# Designing a minibinder for TraJ

The target is the conjugal transfer protein TraJ from Alphaproteobacteria, or possibly one domain of it: MTAPKRMLLKAYVKPELHKRITDHAKRTKLSASRVVERVLETGKLPDQSLDQAILHLLEINADQARLGNLLLKGINEASDGHLVRQMQTLLKDVRSTQGQIKAKVARLRP

The starting design is a 71-residue minibinder: MKKSKEELEKEKEEKYEFVLEKAMQLKYNSDKTDKLVDKLEESDDVEEMKKIVKEILEIFKKMEKIFKQLE

Computed backbone of the complex, before any changes:
Amino acid sequence: MTAPKRMLLKAYVKPELHKRITDHAKRTKLSASRVVERVLETGKLPDQSLDQAILHLLEINADQARLGNLLLKGINEASDGHLVRQMQTLLKDVRSTQGQIKAKVARLRP
Amino acid sequence: MKKSKEELEKEKEEKYEFVLEKAMQLKYNSDKTDKLVDKLEESDDVEEMKKIVKEILEIFKKMEKIFKQLE
Repeated sequence: MTAPKRMLLKAYVKPELHKRITDHAKRTKLSASRVVERVLETGKLPDQSLDQAILHLLEINADQARLGNLLLKGINEASDGHLVRQMQTLLKDVRSTQGQIKAKVARLRP
Repeated sequence: MKKSKEELEKEKEEKYEFVLEKAMQLKYNSDKTDKLVDKLEESDDVEEMKKIVKEILEIFKKMEKIFKQLE
């Protein structure tokens, strides 16, 4: 069983990074390709999961502003006591959700 | 016994993916709420409004359970 052959990966990098890689390769007597491979093997590939999670949470708060306004209007204008109580309960849930989102986003950010 | 750097980074990535999964579930439920808000805004019928508000309340109960998983 032979080791897998290396595959070509093309990328453009800033000149400063190119120089850092080639200088390091000369110092260590490695090819530039080996330096890049070692960095990628030991480094972390970029991951957007945290940023996407934060965005979704903030979008929920923005979307719920309309619901909150509609509930406030309904509470003030509705004549049915049961509907008013339901709207008051939901408004509390909206506000609680917004507070929980703010708290979670604050804890997720470094 | 001490975790390696690679193991710690993998656990961190798995944590963030879990948070993203839950945030997507919350967003999905919030989007369902937005559609019900459209109907609530257009309704003139008190009994229809009560039904719509009850449906939104049930969605918020689901969202609360999802938030608890993020603690």

Two binder helices lie along a mostly helical site on TraJ, where leucines and isoleucines mingle with charged residues such as Asp63, Arg66 and Asp80. All structures and binding effects here come from computation rather than experiment. Each round swaps binder residues in the parent sequence, the best design up to that point.

## Tyrosine in place of Glu13, serine in place of Tyr16, phenylalanine in place of Leu20, arginine in place of Val46

What do these swaps across both helices do? Predicted binding is much weaker, and no reliable complex emerges. In the parent sequence, Tyr16 rests on target Leu50, Leu20 on target Ser49, Gln52 and Ala53, and Val46 on target Asp80. Shrinking one packing residue while enlarging others may spoil the fit, but no swap can be singled out.

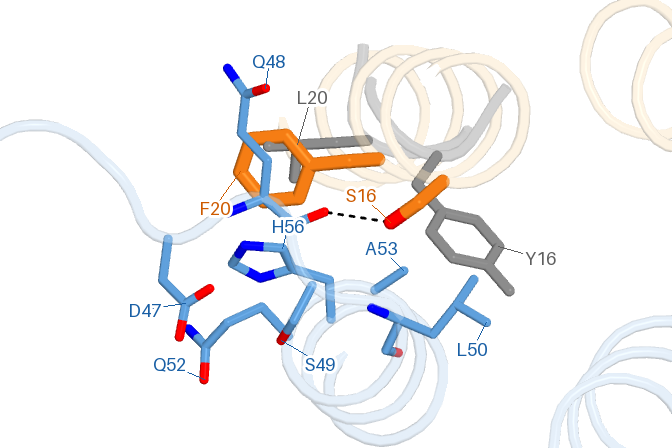
Phenylalanine in place of Leu20 and serine in place of Tyr16 near target Leu50, Gln52 and Ala53, with old side chains gray, new ones orange and target residues blue. The close-ups each come from a single predicted structure, whose polar contacts are dashed; the text goes by what most predictions agree on, which may be fewer bonds.

## Glutamate in place of Lys12

How does reversing this charge on the first helix play out? Predicted binding is stronger. Lys12 has no lasting partner, whereas glutamate forms a salt bridge with target Lys44. Replacing a like charge with an opposite one probably explains the gain, and Glu12 joins the parent sequence.

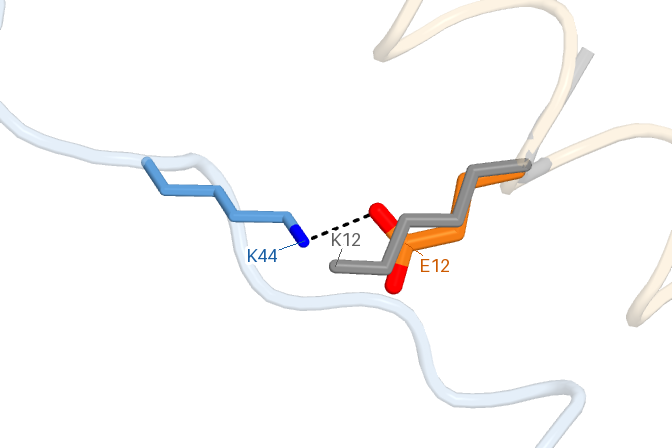
Glutamate in place of Lys12, with target Lys44.

## Arginine in place of Lys5, tryptophan in place of Glu13, leucine in place of Asp38, glutamate in place of Lys50

How does the binder fare with this set? Its predicted binding is far weaker. Leu38 cannot keep the salt bridge to target Arg66, and Glu50 turns a bridge with target Asp80 into a meeting of like charges. Arg5 and Trp13 make little or no contact. The charge changes are plausible causes, though neither is tested alone here.

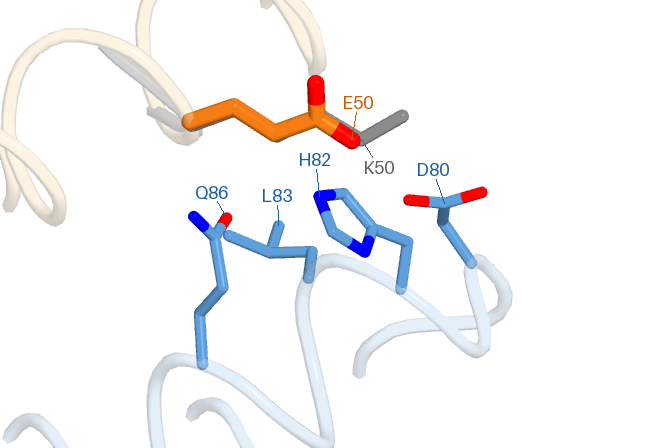
Glutamate in place of Lys50, with target Asp80, His82 and Leu83.

## Isoleucine in place of Val53

Does an extra carbon on the second helix matter? Predicted binding is about the same, so valine stays. Isoleucine keeps the contacts with target Gln86 and Met87 and adds target Leu90, while binder Ile56 loses target Leu67. The spot seems to tolerate a slightly larger branched residue.

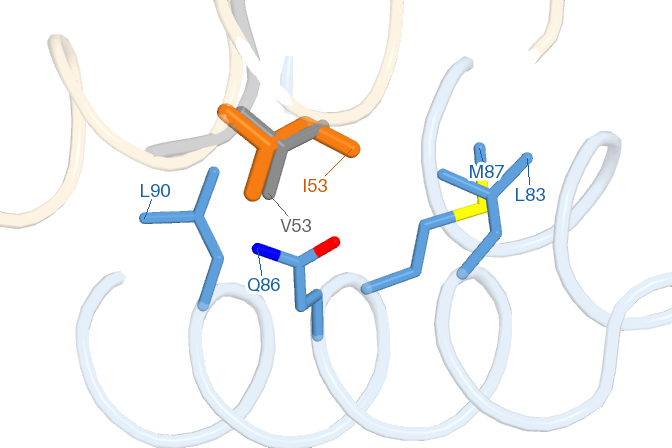
Isoleucine in place of Val53, with target Gln86, Met87 and Leu90.

## Arginine in place of Lys27, glutamine in place of Lys54, valine in place of Leu57, proline in place of Phe67

What follows when these are combined? Predicted binding becomes much weaker, with no dependable docked structure. In the parent sequence, Lys27 pairs with target Asp63, Leu57 covers target Thr89 and Leu90, and Phe67 lies on target Thr97, Gln100 and Ile101. Proline disrupts helices and offers less surface, making it a suspect, but the other swaps may contribute.

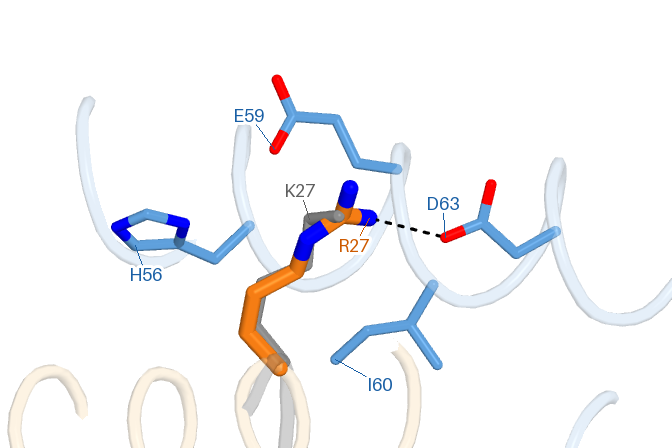
Arginine in place of Lys27, with target Glu59, Ile60 and Asp63.

## Methionine in place of Val37

What does a longer side chain do here on the first helix? It makes predicted binding weaker. Methionine retains valine's contacts with target Arg66 and Leu67 and also reaches target Leu70. The added contact does not explain the decline; confining a flexible chain may cost more than it returns.

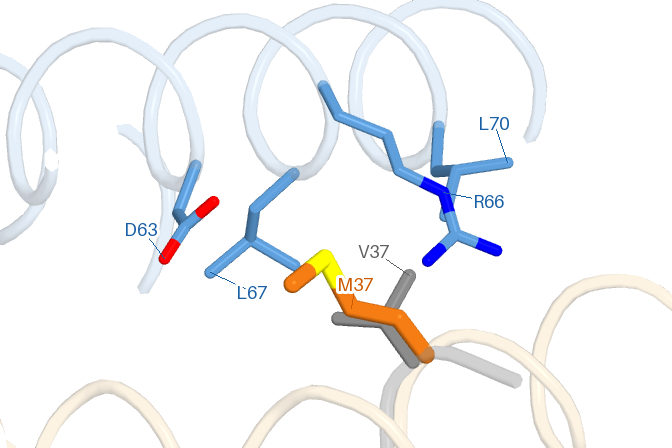
Methionine in place of Val37, with target Arg66, Leu67 and Leu70.

## Histidine in place of Phe67

What happens when one ring replaces another near the binder's end? Predicted binding is far weaker. Histidine touches the same target residues, Thr97, Gln100 and Ile101, so the difference probably lies in chemistry. A smaller, polar ring is less suited to covering their nonpolar surfaces.

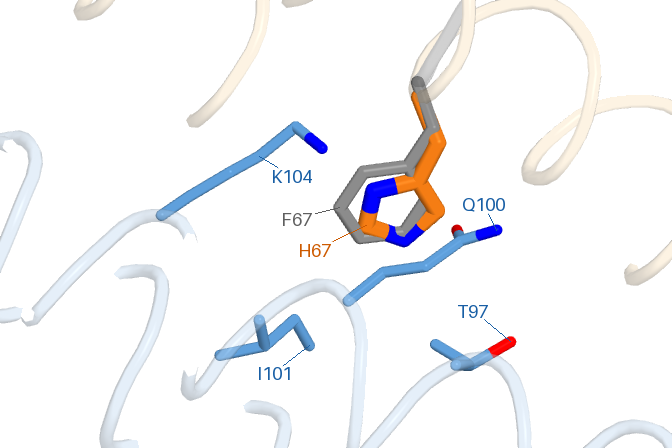
Histidine in place of Phe67, with target Thr97, Gln100 and Ile101.

## Methionine in place of Val53

How does an unbranched side chain fare at this position? Much weaker binding is predicted. Methionine adds target Leu83 and Leu90 to valine's contacts, but binder Leu57 loses both target Thr89 and Leu90. Since isoleucine is tolerated, methionine's length may be what unsettles the neighboring packing.

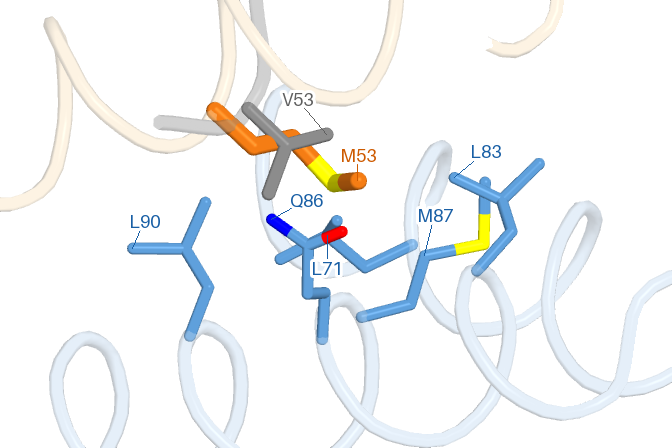
Methionine in place of Val53, with target Leu83, Gln86, Met87 and Leu90.

## Isoleucine in place of Glu17

What comes of making this first-helix residue hydrophobic? Predicted binding turns out weaker. Both side chains only graze target Ser49, so the contacts offer no explanation. Glutamate may simply suit a largely exposed helical position better.

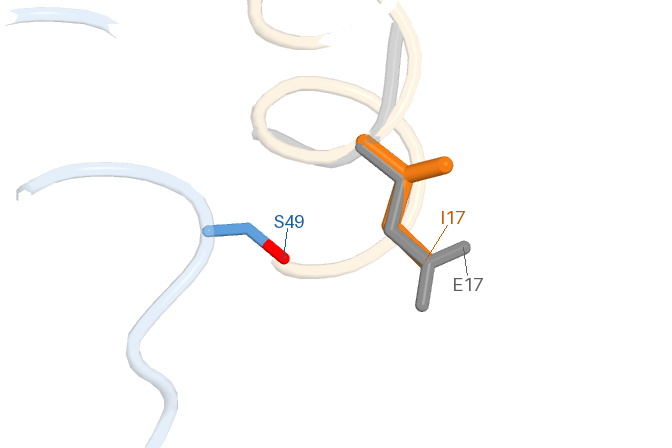
Isoleucine in place of Glu17, with target Ser49.

## Isoleucine in place of Thr33, valine in place of Met49, tyrosine in place of Lys50, threonine in place of Phe67

What is the joint effect of these swaps? Predicted binding is much weaker, and the binder finds no convincing placement. The swaps remove Lys50, which pairs with target Asp80, and shorten Met49, which rests on target Leu83. Losing Phe67 could also matter, given the histidine result, but the causes cannot be separated.

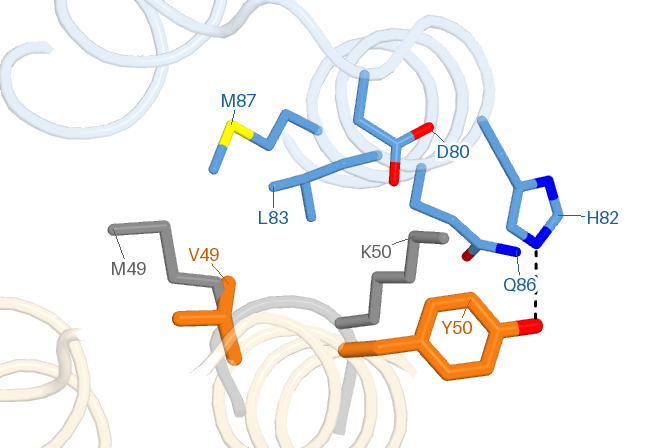
Tyrosine in place of Lys50 and valine in place of Met49, with target Asp80, His82 and Leu83.

## Valine in place of Glu41

What does removing this charge late in the first helix do? It leaves predicted binding far weaker. Valine still touches target Leu70 but gives up the salt bridge to target Arg66. Binder Asp34 picks up a bridge to that arginine, apparently without making up the loss.

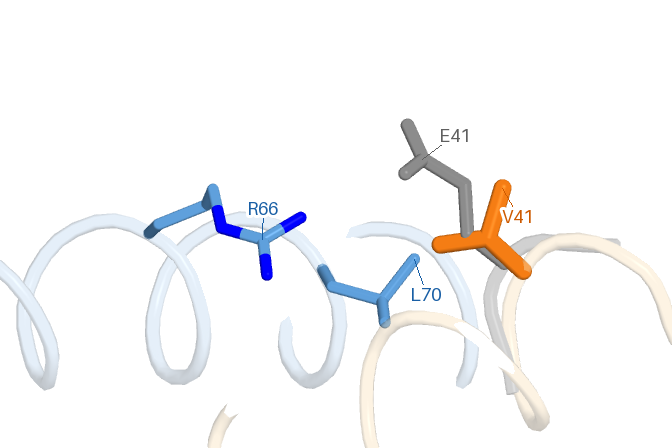
Valine in place of Glu41, with target Arg66 and Leu70.

## Asparagine in place of Asp34

How does an amide compare with the acid here? Stronger binding is predicted. Asp34 presses against target Asp63, placing negative charges together. Asparagine keeps the packing and donates a hydrogen bond, likely turning repulsion into attraction. Asn34 enters the parent sequence.

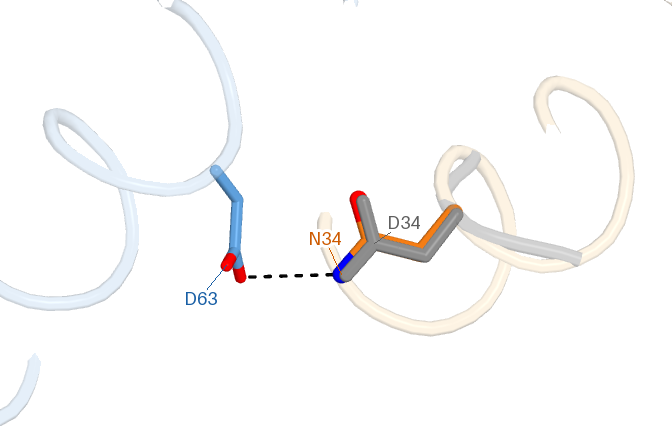
Asparagine in place of Asp34, with target Asp63.

## Histidine in place of Tyr16, glutamate in place of Met24, alanine in place of Glu42, methionine in place of Phe60

Where does this combination leave the design? Predicted binding is stronger, and the whole set passes into the parent sequence. His16 keeps target Leu50 and adds packing and a hydrogen bond with target Asp47. Met60 retains target Gln64, Asp93 and Val94 but loses Leu67 and Leu90. Glu24 only brushes target His56, and Ala42 has no regular partner. The new hydrogen bond may help, but the credit belongs to the group.

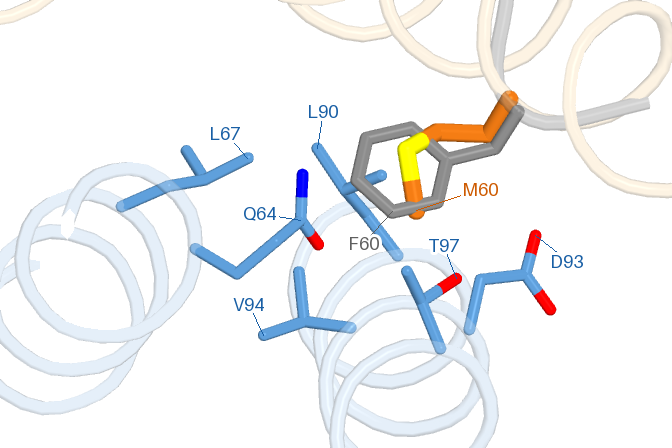
Methionine in place of Phe60, with target Gln64, Leu67, Leu90, Asp93 and Val94.

## Lysine in place of Glu12, glycine in place of Leu20, isoleucine in place of Ala23, methionine in place of Val37

What do these first-helix swaps produce? The result is weaker predicted binding. Gly20 gives up target Ser49, Gln52 and Ala53, and binder His16 loses its hold on target Asp47, although Ile23 and Met37 touch more of the target. Lys12 and Met37 each compare poorly in earlier single swaps, so the glycine need not be the only cause.

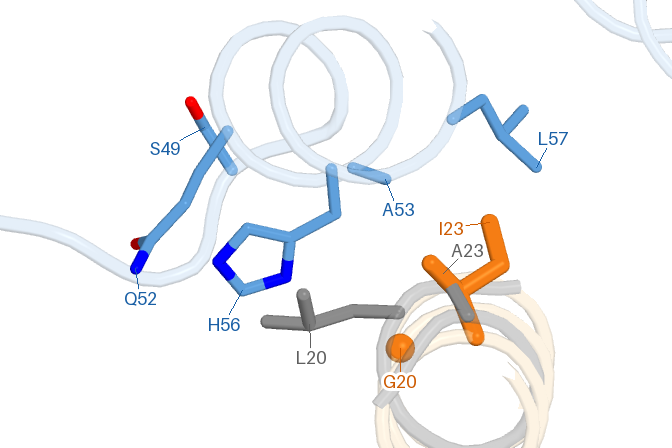
Isoleucine in place of Ala23 and glycine in place of Leu20, with target Ser49, Gln52, Ala53, His56 and Leu57.

## Alanine in place of Val37

What if this side chain shrinks? Predicted binding is essentially unchanged, and valine remains. Alanine only skims target Leu67 and Leu70, while binder Leu40 gains contact with target Met87. Alongside the methionine result, this suggests the position accepts less bulk more readily than more.

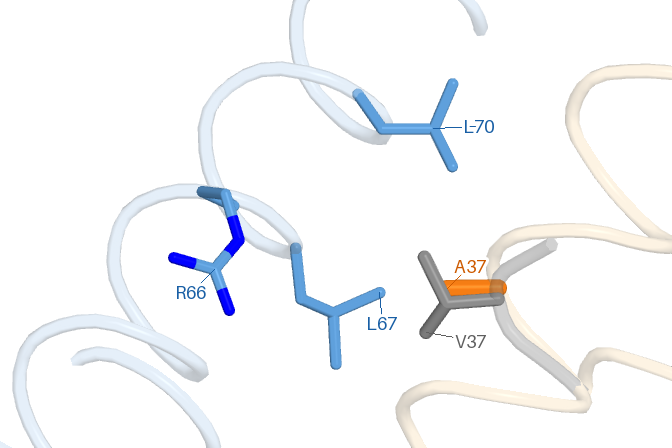
Alanine in place of Val37, with target Leu67 and Leu70.

## Phenylalanine in place of Leu70

Does a ring at the binder's tip make a difference? Predicted binding holds about level, so leucine is kept. Its backbone hydrogen bond to target Lys104 gives way to phenylalanine packing against the same residue, perhaps an even trade.

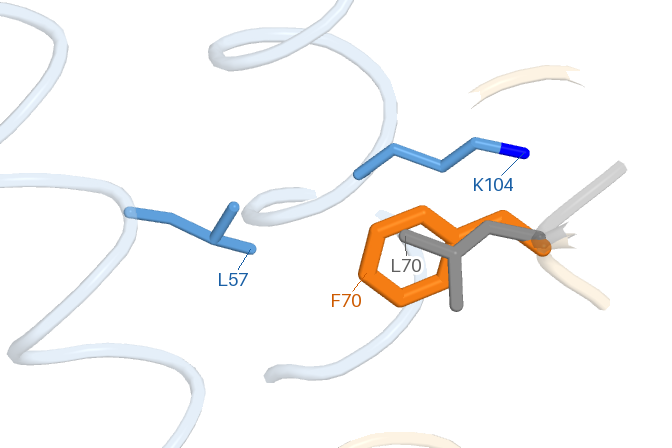
Phenylalanine in place of Leu70, with target Lys104.

## Tryptophan in place of Asp38

What happens when a large ring replaces this acid? There is little change in predicted binding, and aspartate stays. The salt bridge to target Arg66 disappears, and tryptophan finds no stable contact. That bridge seems dispensable, perhaps because binder Glu41 still pairs with the arginine.

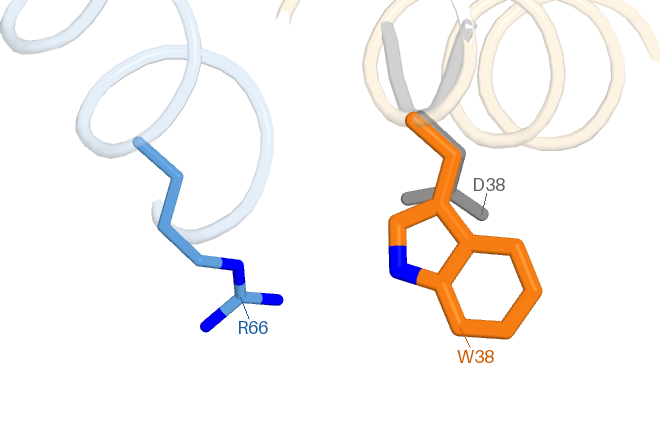
Tryptophan in place of Asp38, with target Arg66.

## The resulting design

The best design overall comes from the thirteenth round: MKKSKEELEKEEEEKHEFVLEKAEQLKYNSDKTNKLVDKLEASDDVEEMKKIVKEILEIMKKMEKIFKQLE

It carries Glu12, His16, Glu24, Asn34, Ala42 and Met60. Its predicted binding is much stronger than the starting design's, and its interface is modelled with confidence, although the bridge from Glu12 to target Lys44 does not persist.

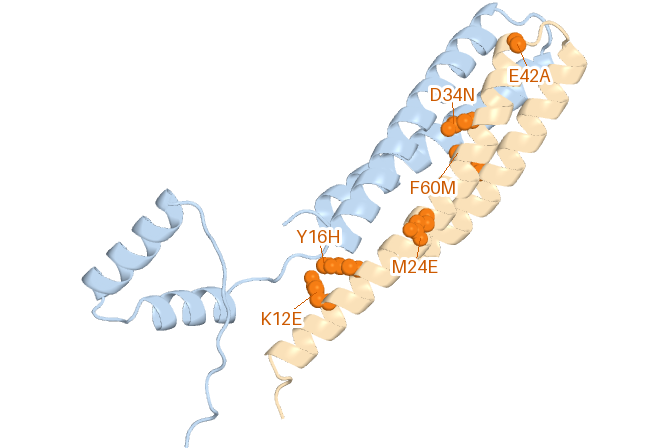
The whole final complex, with the target pale blue, the binder pale orange and side chains that differ from the start as orange spheres.

## What TraJ wants from a binder

The predictions favor well-matched polar partners along the first helix: glutamate at binder position 41 for target Arg66, a neutral hydrogen-bond donor at 34 for target Asp63, and glutamate over lysine at 12. Binder His16 facing target Asp47, and binder Lys27 and Lys50 facing target Asp63 and Asp80, also fit, though none is tested alone.

For packing, they favor a large nonpolar ring at binder position 67, valine or isoleucine at 53, and valine or alanine at 37. Binder Leu20, Leu57 and Met60 supply further contact, while 38 and 70 tolerate the aromatic swaps tried. The predictions argue against methionine at 37 or 53, histidine at 67, isoleucine at 17, valine at 41 and an acid at 34. Touching more of TraJ does not by itself make predicted binding stronger.